A phenylalanine on a loop is the most distinctive residue of this site, offering a binder an aromatic ring amid several lysines and arginines. It belongs to the target, a helix-hairpin-helix domain-containing protein from Chitinophagaceae, and the binder is a 64-residue miniprotein. All structures and outcomes here are computed, so a better or worse design reflects a prediction, never a measured affinity.

Target sequence: MPYVQIQHQQNNNFPTQNNYPEKTYDKLKYTPSVIDINSADTTAFIALPGIGSKLAQRITAFRDKLGGFYKIEQVAETFGLPDSTFQKIKPRLSVNSSAIKKYNINTATVDEMKTHPYIRYNIANAIIQYRNQHGNFSNVADVKKIMIIDETIFAKISPYLTTQ

Starting binder: MLKELTDKEVEEILDNKTIDEISEEELERLFKYSKNNPWDWAEFADTKEEFIEAIKDFQEKFGQ

The predicted pose of the binder on its target:
């Protein structure tokens, strides 16, 4: 290693070839334990460094309350997950958001939407009240006409909303 | 004996009170609500201390 010398040098060195363990090493590096955070079960999460059964259950339960993760950074919102642990596992995560559960804002009820962690009761109620007063939404962005839904809130909830 | 909190009352407490402002009675009512609520963020708390930390965490991440 070391070496040193690194490294060279020597060097000079040698020989035989060397297809170095470097190829084997690189191949082992590329044998990734990348998991899709929307399809993974608790066993898959437990395999990640620093994730035990309790944290794995929290990640999957939070995913289920959201209706799926839209981006990897949402995993960091899991209760009890230290940021240092999240940063360590982040390179091993991927997300496929094609099957995220969405609420149709023209047909959903308060009881259905209030369970979503970003929506909750007050936003769910405001959406239904607006719909009752003004008719169906033509597009998801129209929820921003509701006074309590600003751009920050809209960015968080819009991935979980649809008009169809 | 304690009257069940409504969804609106829970959000009023969580959005308007710091953890130090939430009374012991309110904590008990929040805990009972969390057992019957469709989202159960507090269900992962095994102790009173963890339940309090879960409330703080929820307020930081999901509060308005």
């Amino acid at each position: 290693m070391p070496y040193v010398q690194i490294q060279h040098q020597q060097n000079n060195n040698f020989p035989t070839q060397n297809n170095y363990p470097e190829k084997t090493y690189d191949k082992l590096k590329y044998t990734p334990s990348v998991i899709d955070i929307n399809s993974a079960d608790t066993t898959a999460f437990i395999a990640l460094p620093g994730i035990g059964s309790k944290l794995a259950q929290r990640i999957t339960a939070f995913r289920d309350k959201l209706g799926g993760f839209y981006k990897i950074e949402q995993v960091a919102e899991t209760f009890g997950l230290p940021d240092s642990t999240f940063q360590k596992i982040k390179p091993r995560l991927s997300v496929n958001s094609s099957a995220i559960k969405k609420y149709n804002i023209n047909t959903a009820t308060v009881d259905e939407m209030k369970t979503h962690p970003y929506i909750r009761y007050n936003i769910a109620n405001a959406i239904i009240q607006y719909r009752n007063q003004h008719g169906n939404f033509s597009n998801v962005a129209d929820v921003k006409k509701i006074m309590i839904i600003d751009e920050t809130i809209f960015a968080k909830i819009s991935p979980y909303l649809t008009t169809q | 004996m304690l009257k069940e909190l409504t969804d609106k009352e829970v959000e009023e407490i969580l959005d308007n009170k710091t953890i130090d402002e939430i009374s012991e009675e309110e904590l008990e009512r929040l805990f009972k609500y969390s057992k019957n609520n469709p989202w159960d963020w507090a269900e992962f708390a095994d102790t009173k201390e963890e339940f309090i930390e879960a409330i703080k965490d929820f307020q930081e991440k999901f509060g308005q």

At the start, the binder's third helix lies against that phenylalanine, target Phe79. Its first helix meets target Lys114, Arg120, Tyr121 and Asn122, and the loop preceding its third helix reaches target Lys54, Arg58, Ala61 and Lys65. Each variant changes the best binder so far, called the reference, and is compared with it.

## Variant 1: Trp39Lys

Trp39Lys lowers predicted affinity. This binder loop position only grazes target Lys65, whether it holds tryptophan or lysine, so the contacts do not explain the drop. A new positive charge near a target lysine may be unhelpful in this pose. The reference keeps Trp39.

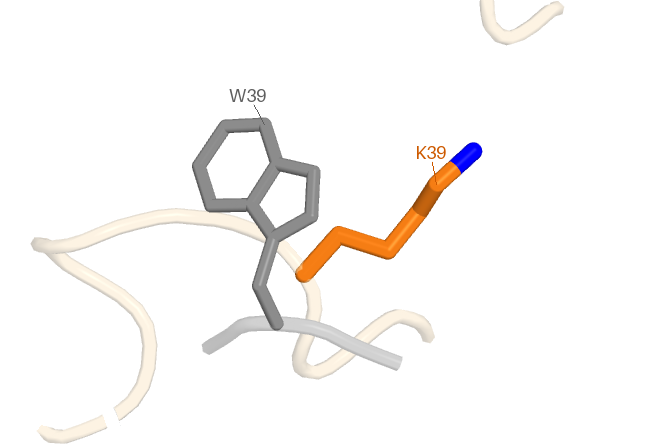
Trp39Lys, with the old binder laid onto the new pose, the old side chain gray and the new one orange; target residues, blue in these close-ups, are too distant to appear. These views use one predicted model apiece and draw its polar contacts as dashes; the text counts only contacts that most of the models share.

## Variant 2: Glu53Tyr/Ala54Asn/Phe62Trp

Glu53Tyr/Ala54Asn/Phe62Trp is computed to be highly unfavorable. In the reference's third helix, Glu53 and Ala54 rest on target Phe79, while binder Phe62 fits against target Phe62, Pro117 and Tyr118. The variant cannot be placed reliably on the target. All three side chains grow, so crowding is plausible, but no single change can be blamed and none is kept.

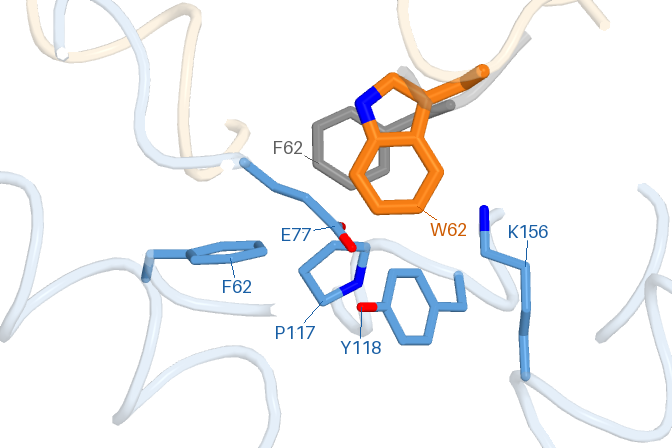
Binder Phe62Trp with target Phe62, Glu77, Pro117, Tyr118 and Lys156.

## Variant 3: Asp7Glu

With Asp7Glu, predicted affinity is much lower. Asp7, in the binder's first helix, lies against target Tyr121 and forms a salt bridge with target Lys114. Glutamate keeps the charge and adds just one methylene, yet no dependable pose emerges. This arrangement may need the shorter reach of aspartate, which stays.

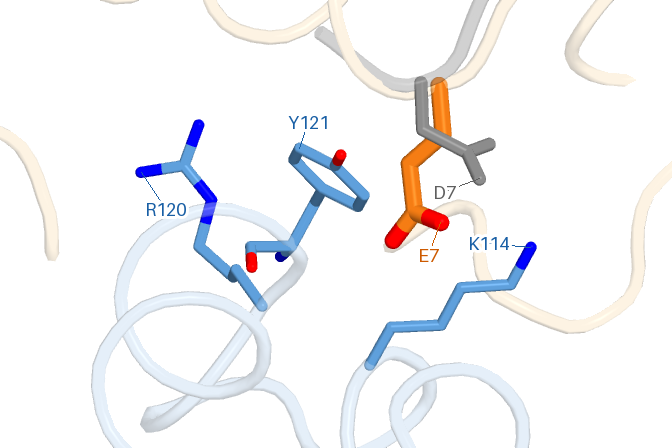
Asp7Glu laid onto the earlier pose, beside target Lys114, Arg120 and Tyr121.

## Variant 4: Glu53Trp

The Glu53Trp variant is inferior by the score. The tryptophan retains the third helix's contact with target Phe79 and extends it to target Gly80. Elsewhere, binder Phe44 loses its backbone hydrogen bond to target Arg58, and salt bridges vanish between binder Asp46 and target Lys54 and between binder Glu50 and target Arg58. Extra aromatic surface apparently fails to repay the added bulk and lost charge, and Glu53 is retained.

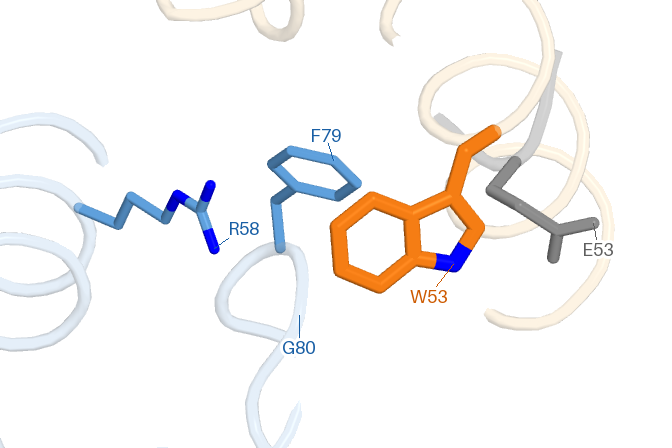
Glu53Trp with target Arg58, Phe79 and Gly80.

## Variant 5: Trp39Pro/Ala54Leu

Trp39Pro/Ala54Leu is expected to give a far weaker binder. The reference's Trp39 only brushes target Lys65, and its Ala54 sits against target Phe79; the variant's placement is uncertain. Proline could distort the binder loop, or leucine could overfill the space beside Phe79. Both are discarded.

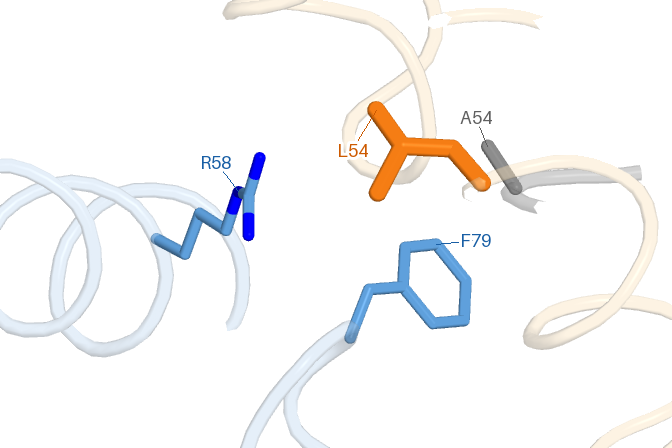
Ala54Leu with target Arg58 and Phe79.

## Variant 6: Lys8Ser/Phe44Tyr

Lys8Ser/Phe44Tyr is predicted to be neutral. In the binder's first helix, serine touches target Tyr121 as lysine did. In its loop, Tyr44 stays against target Arg58, trades target Ala61 for Phe79 and gives up the backbone hydrogen bond. Binder Asp40 now packs against target Lys65, while binder Asp46 and Glu50 lose their salt bridges. The gains and losses seem to cancel, and the reference stands.

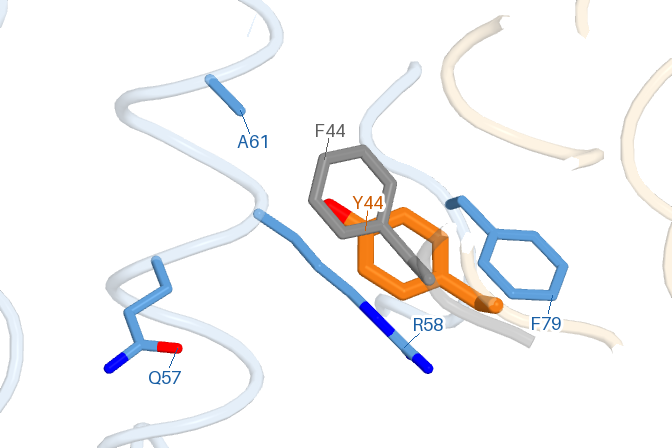
Phe44Tyr with target Gln57, Arg58, Ala61 and Phe79.

## Variant 7: Ile22Leu

Ile22Leu is predicted to be severely deleterious. Ile22 lies in a binder loop with no persistent target contact, yet its isomer leaves the complex without a trustworthy pose. Contacts offer no explanation, though the different branching might disturb the binder's own packing. Isoleucine stays.

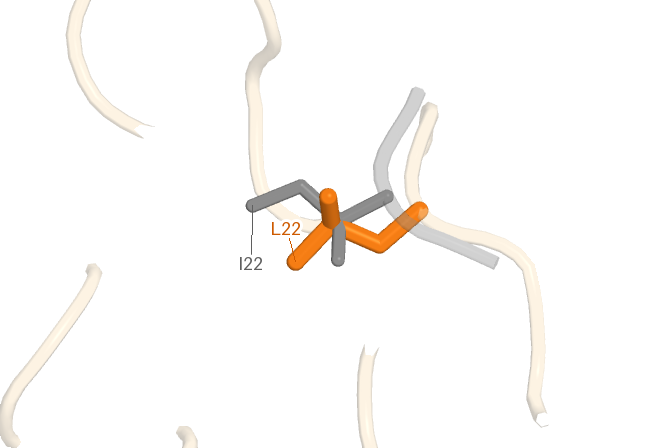
Ile22Leu, with no target residue near enough to draw.

## Variant 8: Phe51Leu

For Phe51Leu, predicted affinity is higher. Neither side chain at this third-helix position holds a contact with the target. Some contacts even disappear, including binder Phe44's hydrogen bond to target Arg58 and binder Asp46's salt bridge with target Lys54. The benefit may therefore come from packing within the binder. This variant becomes the reference.

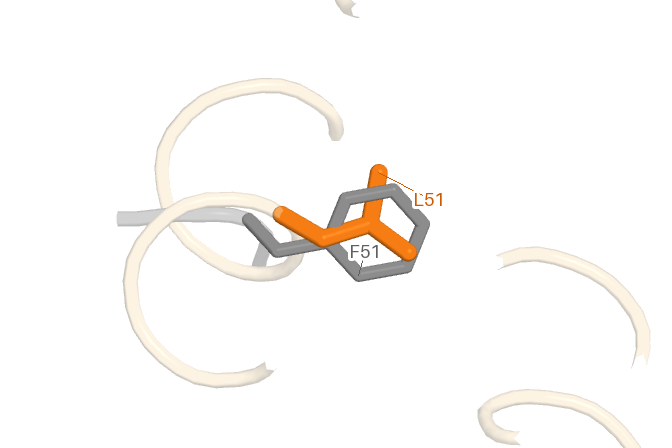
Phe51Leu, with no target residue close enough to show.

## Variant 9: Leu14Phe/Phe44Gly/Asp57Glu

Leu14Phe/Phe44Gly/Asp57Glu is far inferior by the score. Binder position 14 still just skims target Arg120, and position 57 still rests on target Phe79. Gly44 forms backbone hydrogen bonds to target Lys54 and Arg58, but the ring that covered target Arg58 and Ala61 is gone. Binder Asp46 and Glu50 regain salt bridges to no avail. Losing the ring is a likely cost, although it is not tested alone, and the reference is unchanged.

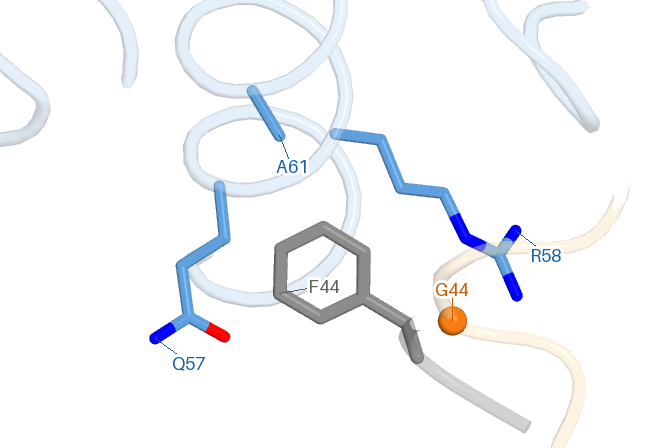
Phe44Gly with target Gln57, Arg58 and Ala61.

## Variant 10: Asp7Glu/Phe44Tyr

Asp7Glu/Phe44Tyr is computed to be unfavorable. Binder Glu7 holds neither of aspartate's partners, target Lys114 and Tyr121. Nearby, binder Lys8 leaves target Tyr121 and binder Glu11 loses its salt bridge with target Arg120. Tyr44 lies against target Gln57 and Arg58, and binder Asp46 and Glu50 gain salt bridges. The loosened first helix probably outweighs those gains. Neither change is adopted.

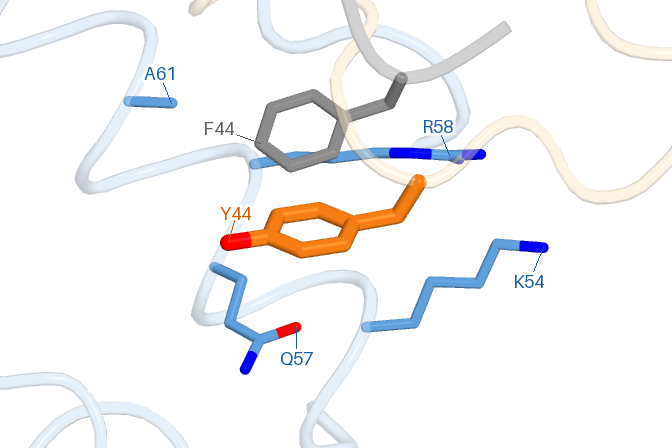
Phe44Tyr with target Lys54, Gln57, Arg58 and Ala61.

## Variant 11: Glu11Val/Asp15Asn/Phe62Leu

Predicted affinity is far lower with Glu11Val/Asp15Asn/Phe62Leu. In the reference, Glu11 and Asp15 both pair with target Arg120, Glu11 also hydrogen-bonds to target Tyr121 and Asn122, and binder Phe62 nestles against target Phe62, Glu77 and Tyr118. The variant removes both charges and the ring, and no convincing pose remains. Any of these losses could matter, and all three original residues stay.

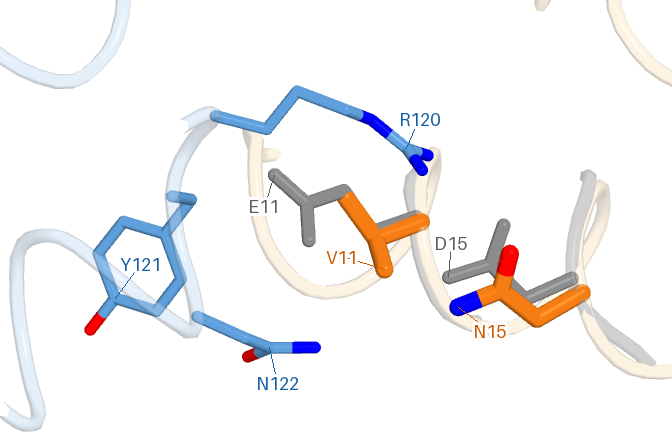
Glu11Val/Asp15Asn laid onto the earlier pose, beside target Arg120, Tyr121 and Asn122.

## Variant 12: Asp7Glu

Asp7Glu, now on the Leu51 background, is expected to make a much weaker binder. The reference's Asp7 still engages target Lys114 and Tyr121, and lengthening it again leaves the pose unresolved. The repeat supports the inference that glutamate fits poorly beside these partners, and the change is set aside.

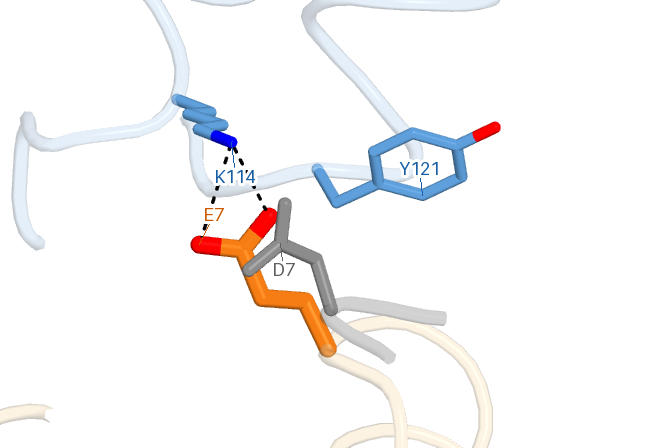
Asp7Glu with target Lys114 and Tyr121.

## Variant 13: Asp7Glu/Asn36Asp/Glu43Leu

Asp7Glu/Asn36Asp/Glu43Leu is superior by the score. The binder shifts on the target, and Glu7 forms a salt bridge with target Lys65, the former partner of binder Glu43. Neither Leu43 in the loop nor Asp36 in the second helix makes a lasting target contact. Binder Trp41 now lies against target Ala61 and Lys65, and binder Trp39 against target Gln57, while binder Lys8 and Glu11 lose contacts with target Tyr121.

Removing Glu43 may free Lys65 for Glu7, which would explain why glutamate suits this pose and not the earlier one. The credit belongs to the combination, and all three changes enter the reference.

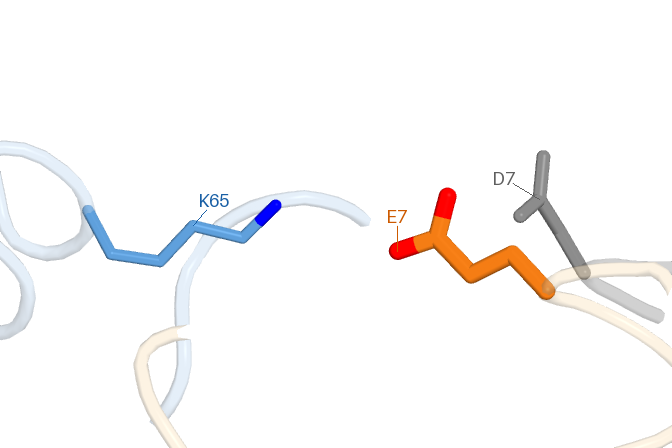
Asp7Glu with target Lys65, the old binder laid onto the new pose.

## Variant 14: Trp39Lys/Phe44Tyr

Trp39Lys/Phe44Tyr is predicted to be beneficial. In the binder loop, Lys39 touches target Gln57 as tryptophan did. Tyr44 keeps the contact with target Lys54 and the backbone hydrogen bond to target Arg58, and also reaches Gln57. More polar side chains may suit this polar surface. Neither change belonged to an improved variant before the shift, so context seems to matter. Both carry forward, their separate contributions unknown.

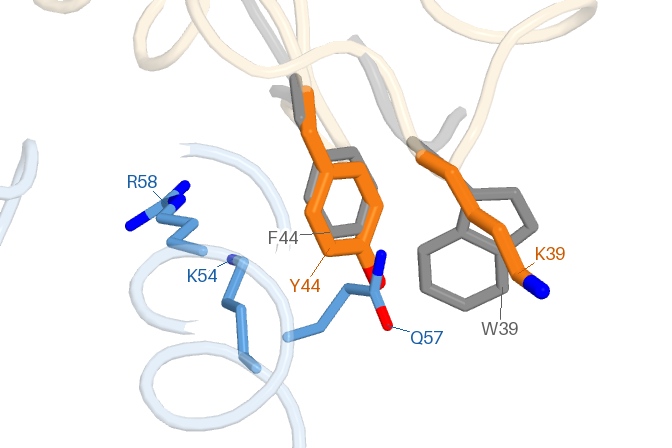
Trp39Lys/Phe44Tyr with target Lys54, Gln57 and Arg58.

## Variant 15: Gln59His

Gln59His is computed to be favorable. This third-helix position has no sustained target contact before or after. However, binder Glu11 gains salt bridges with target Lys65 and Arg120, while binder Phe62 loses its backbone hydrogen bond to Arg120. The effect looks indirect, perhaps a small adjustment in how the helices sit. His59 joins the reference.

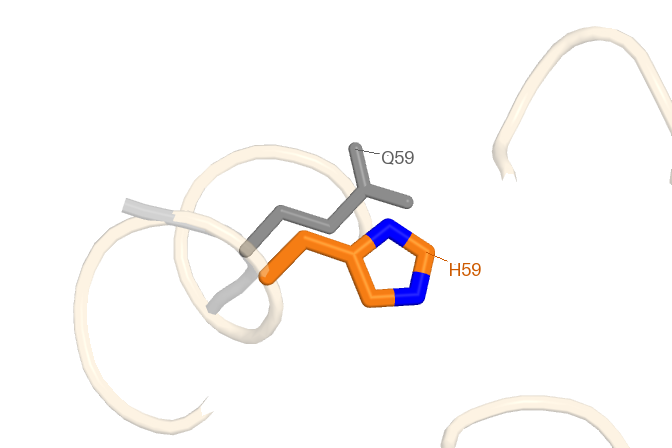
Gln59His, with no target residue within drawing range.

## Variant 16: Trp41Phe

Trp41Phe is expected to yield a weaker binder. At this loop position, phenylalanine meets the same target residues as tryptophan: Ala61, Phe62, Lys65 and Pro117. Yet binder Glu11 loses its salt bridge with target Arg120, and binder Lys39 leaves target Gln57. The larger indole probably fills this largely nonpolar patch better and steadies surrounding contacts. Trp41 remains.

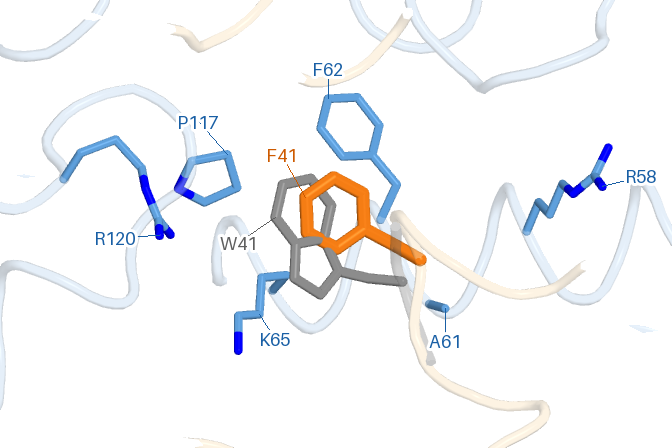
Trp41Phe with target Arg58, Ala61, Phe62, Lys65, Pro117 and Arg120.

## Variant 17: Asp46Glu

With Asp46Glu, predicted affinity is essentially unchanged. The binder loop keeps its salt bridge to target Lys54, and the longer side chain also leans on that lysine. A flexible partner can presumably accommodate either acid. The reference keeps Asp46.

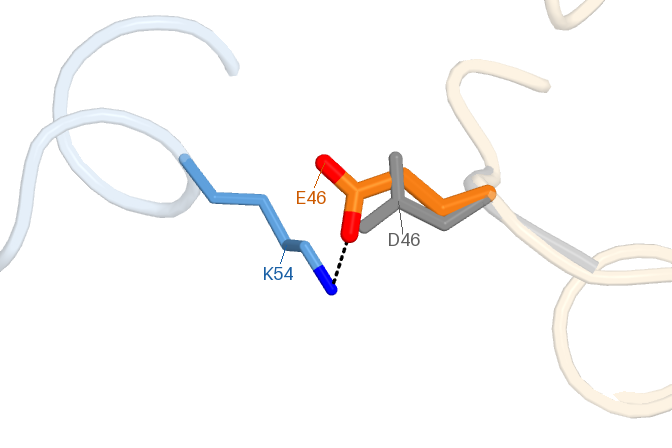
Asp46Glu with target Lys54.

## Variant 18: Glu7Asn/Lys61Phe

Glu7Asn/Lys61Phe is predicted to be strongly deleterious. The reference's Glu7 pairs with target Lys65, and its Lys61, in the third helix, rests on target Glu77 and hydrogen-bonds to that residue's backbone. Asparagine lacks the charge and phenylalanine's side chain cannot donate the bond. The variant has no reliable pose, either loss could be responsible, and both changes are dropped.

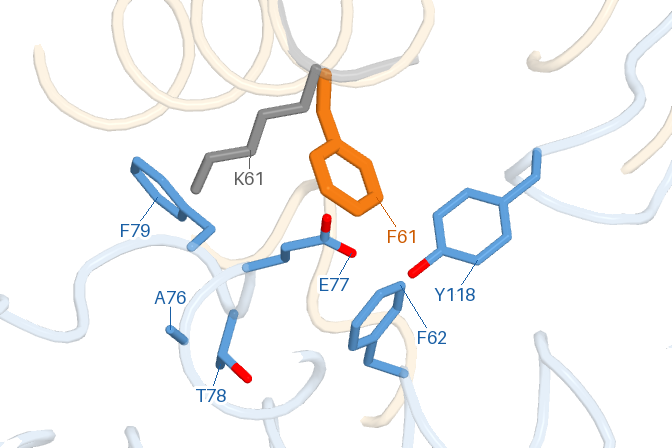
Lys61Phe laid onto the earlier pose, beside target Phe62, Ala76, Glu77, Thr78, Phe79 and Tyr118.

## What the target wants

The best design is variant 15, carrying Asp7Glu/Asn36Asp/Trp39Lys/Glu43Leu/Phe44Tyr/Phe51Leu/Gln59His. It is far superior to the start by the score, and its interface is modelled with confidence.

Final binder: MLKELTEKEVEEILDNKTIDEISEEELERLFKYSKDNPKDWALYADTKEELIEAIKDFHEKFGQ

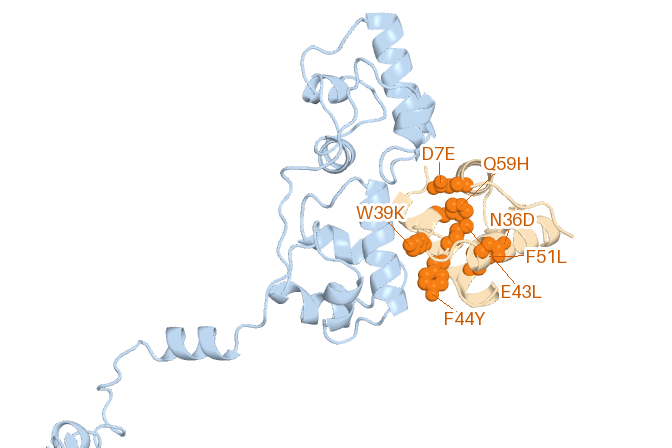
The final complex, with the target pale blue, the binder pale orange and side chains that differ from the start as orange spheres.

The predictions favor acids facing the target's basic residues: binder Glu7 and Glu11 at Lys65, Glu11 and Asp15 at Arg120, either acid at position 46 for Lys54, and Glu50 at Lys54 and Arg58. Binder Lys61 supplies a hydrogen bond to the backbone of target Glu77, and binder Gln64 bonds to the backbones of target Ile119 and Asn122.

They also favor aromatic rings in particular places. Binder Trp41 and Phe62 share the patch around target Phe62 and Pro117, with tryptophan preferred over phenylalanine at 41. Binder Tyr44 lies along target Lys54 and Gln57, and binder Phe58 against target Arg120. Target Phe79 is covered by the modest side chains of binder Glu50, Glu53, Ala54 and Asp57.

The predictions discourage extra bulk beside Phe79, and combinations that strip the first helix's acids or the rings at binder positions 44 and 62. Away from the interface they favor Ile22, Leu51 and His59. Preferences at binder positions 7, 39 and 44 appear to depend on the pose and accompanying changes, so these are best judged in combination.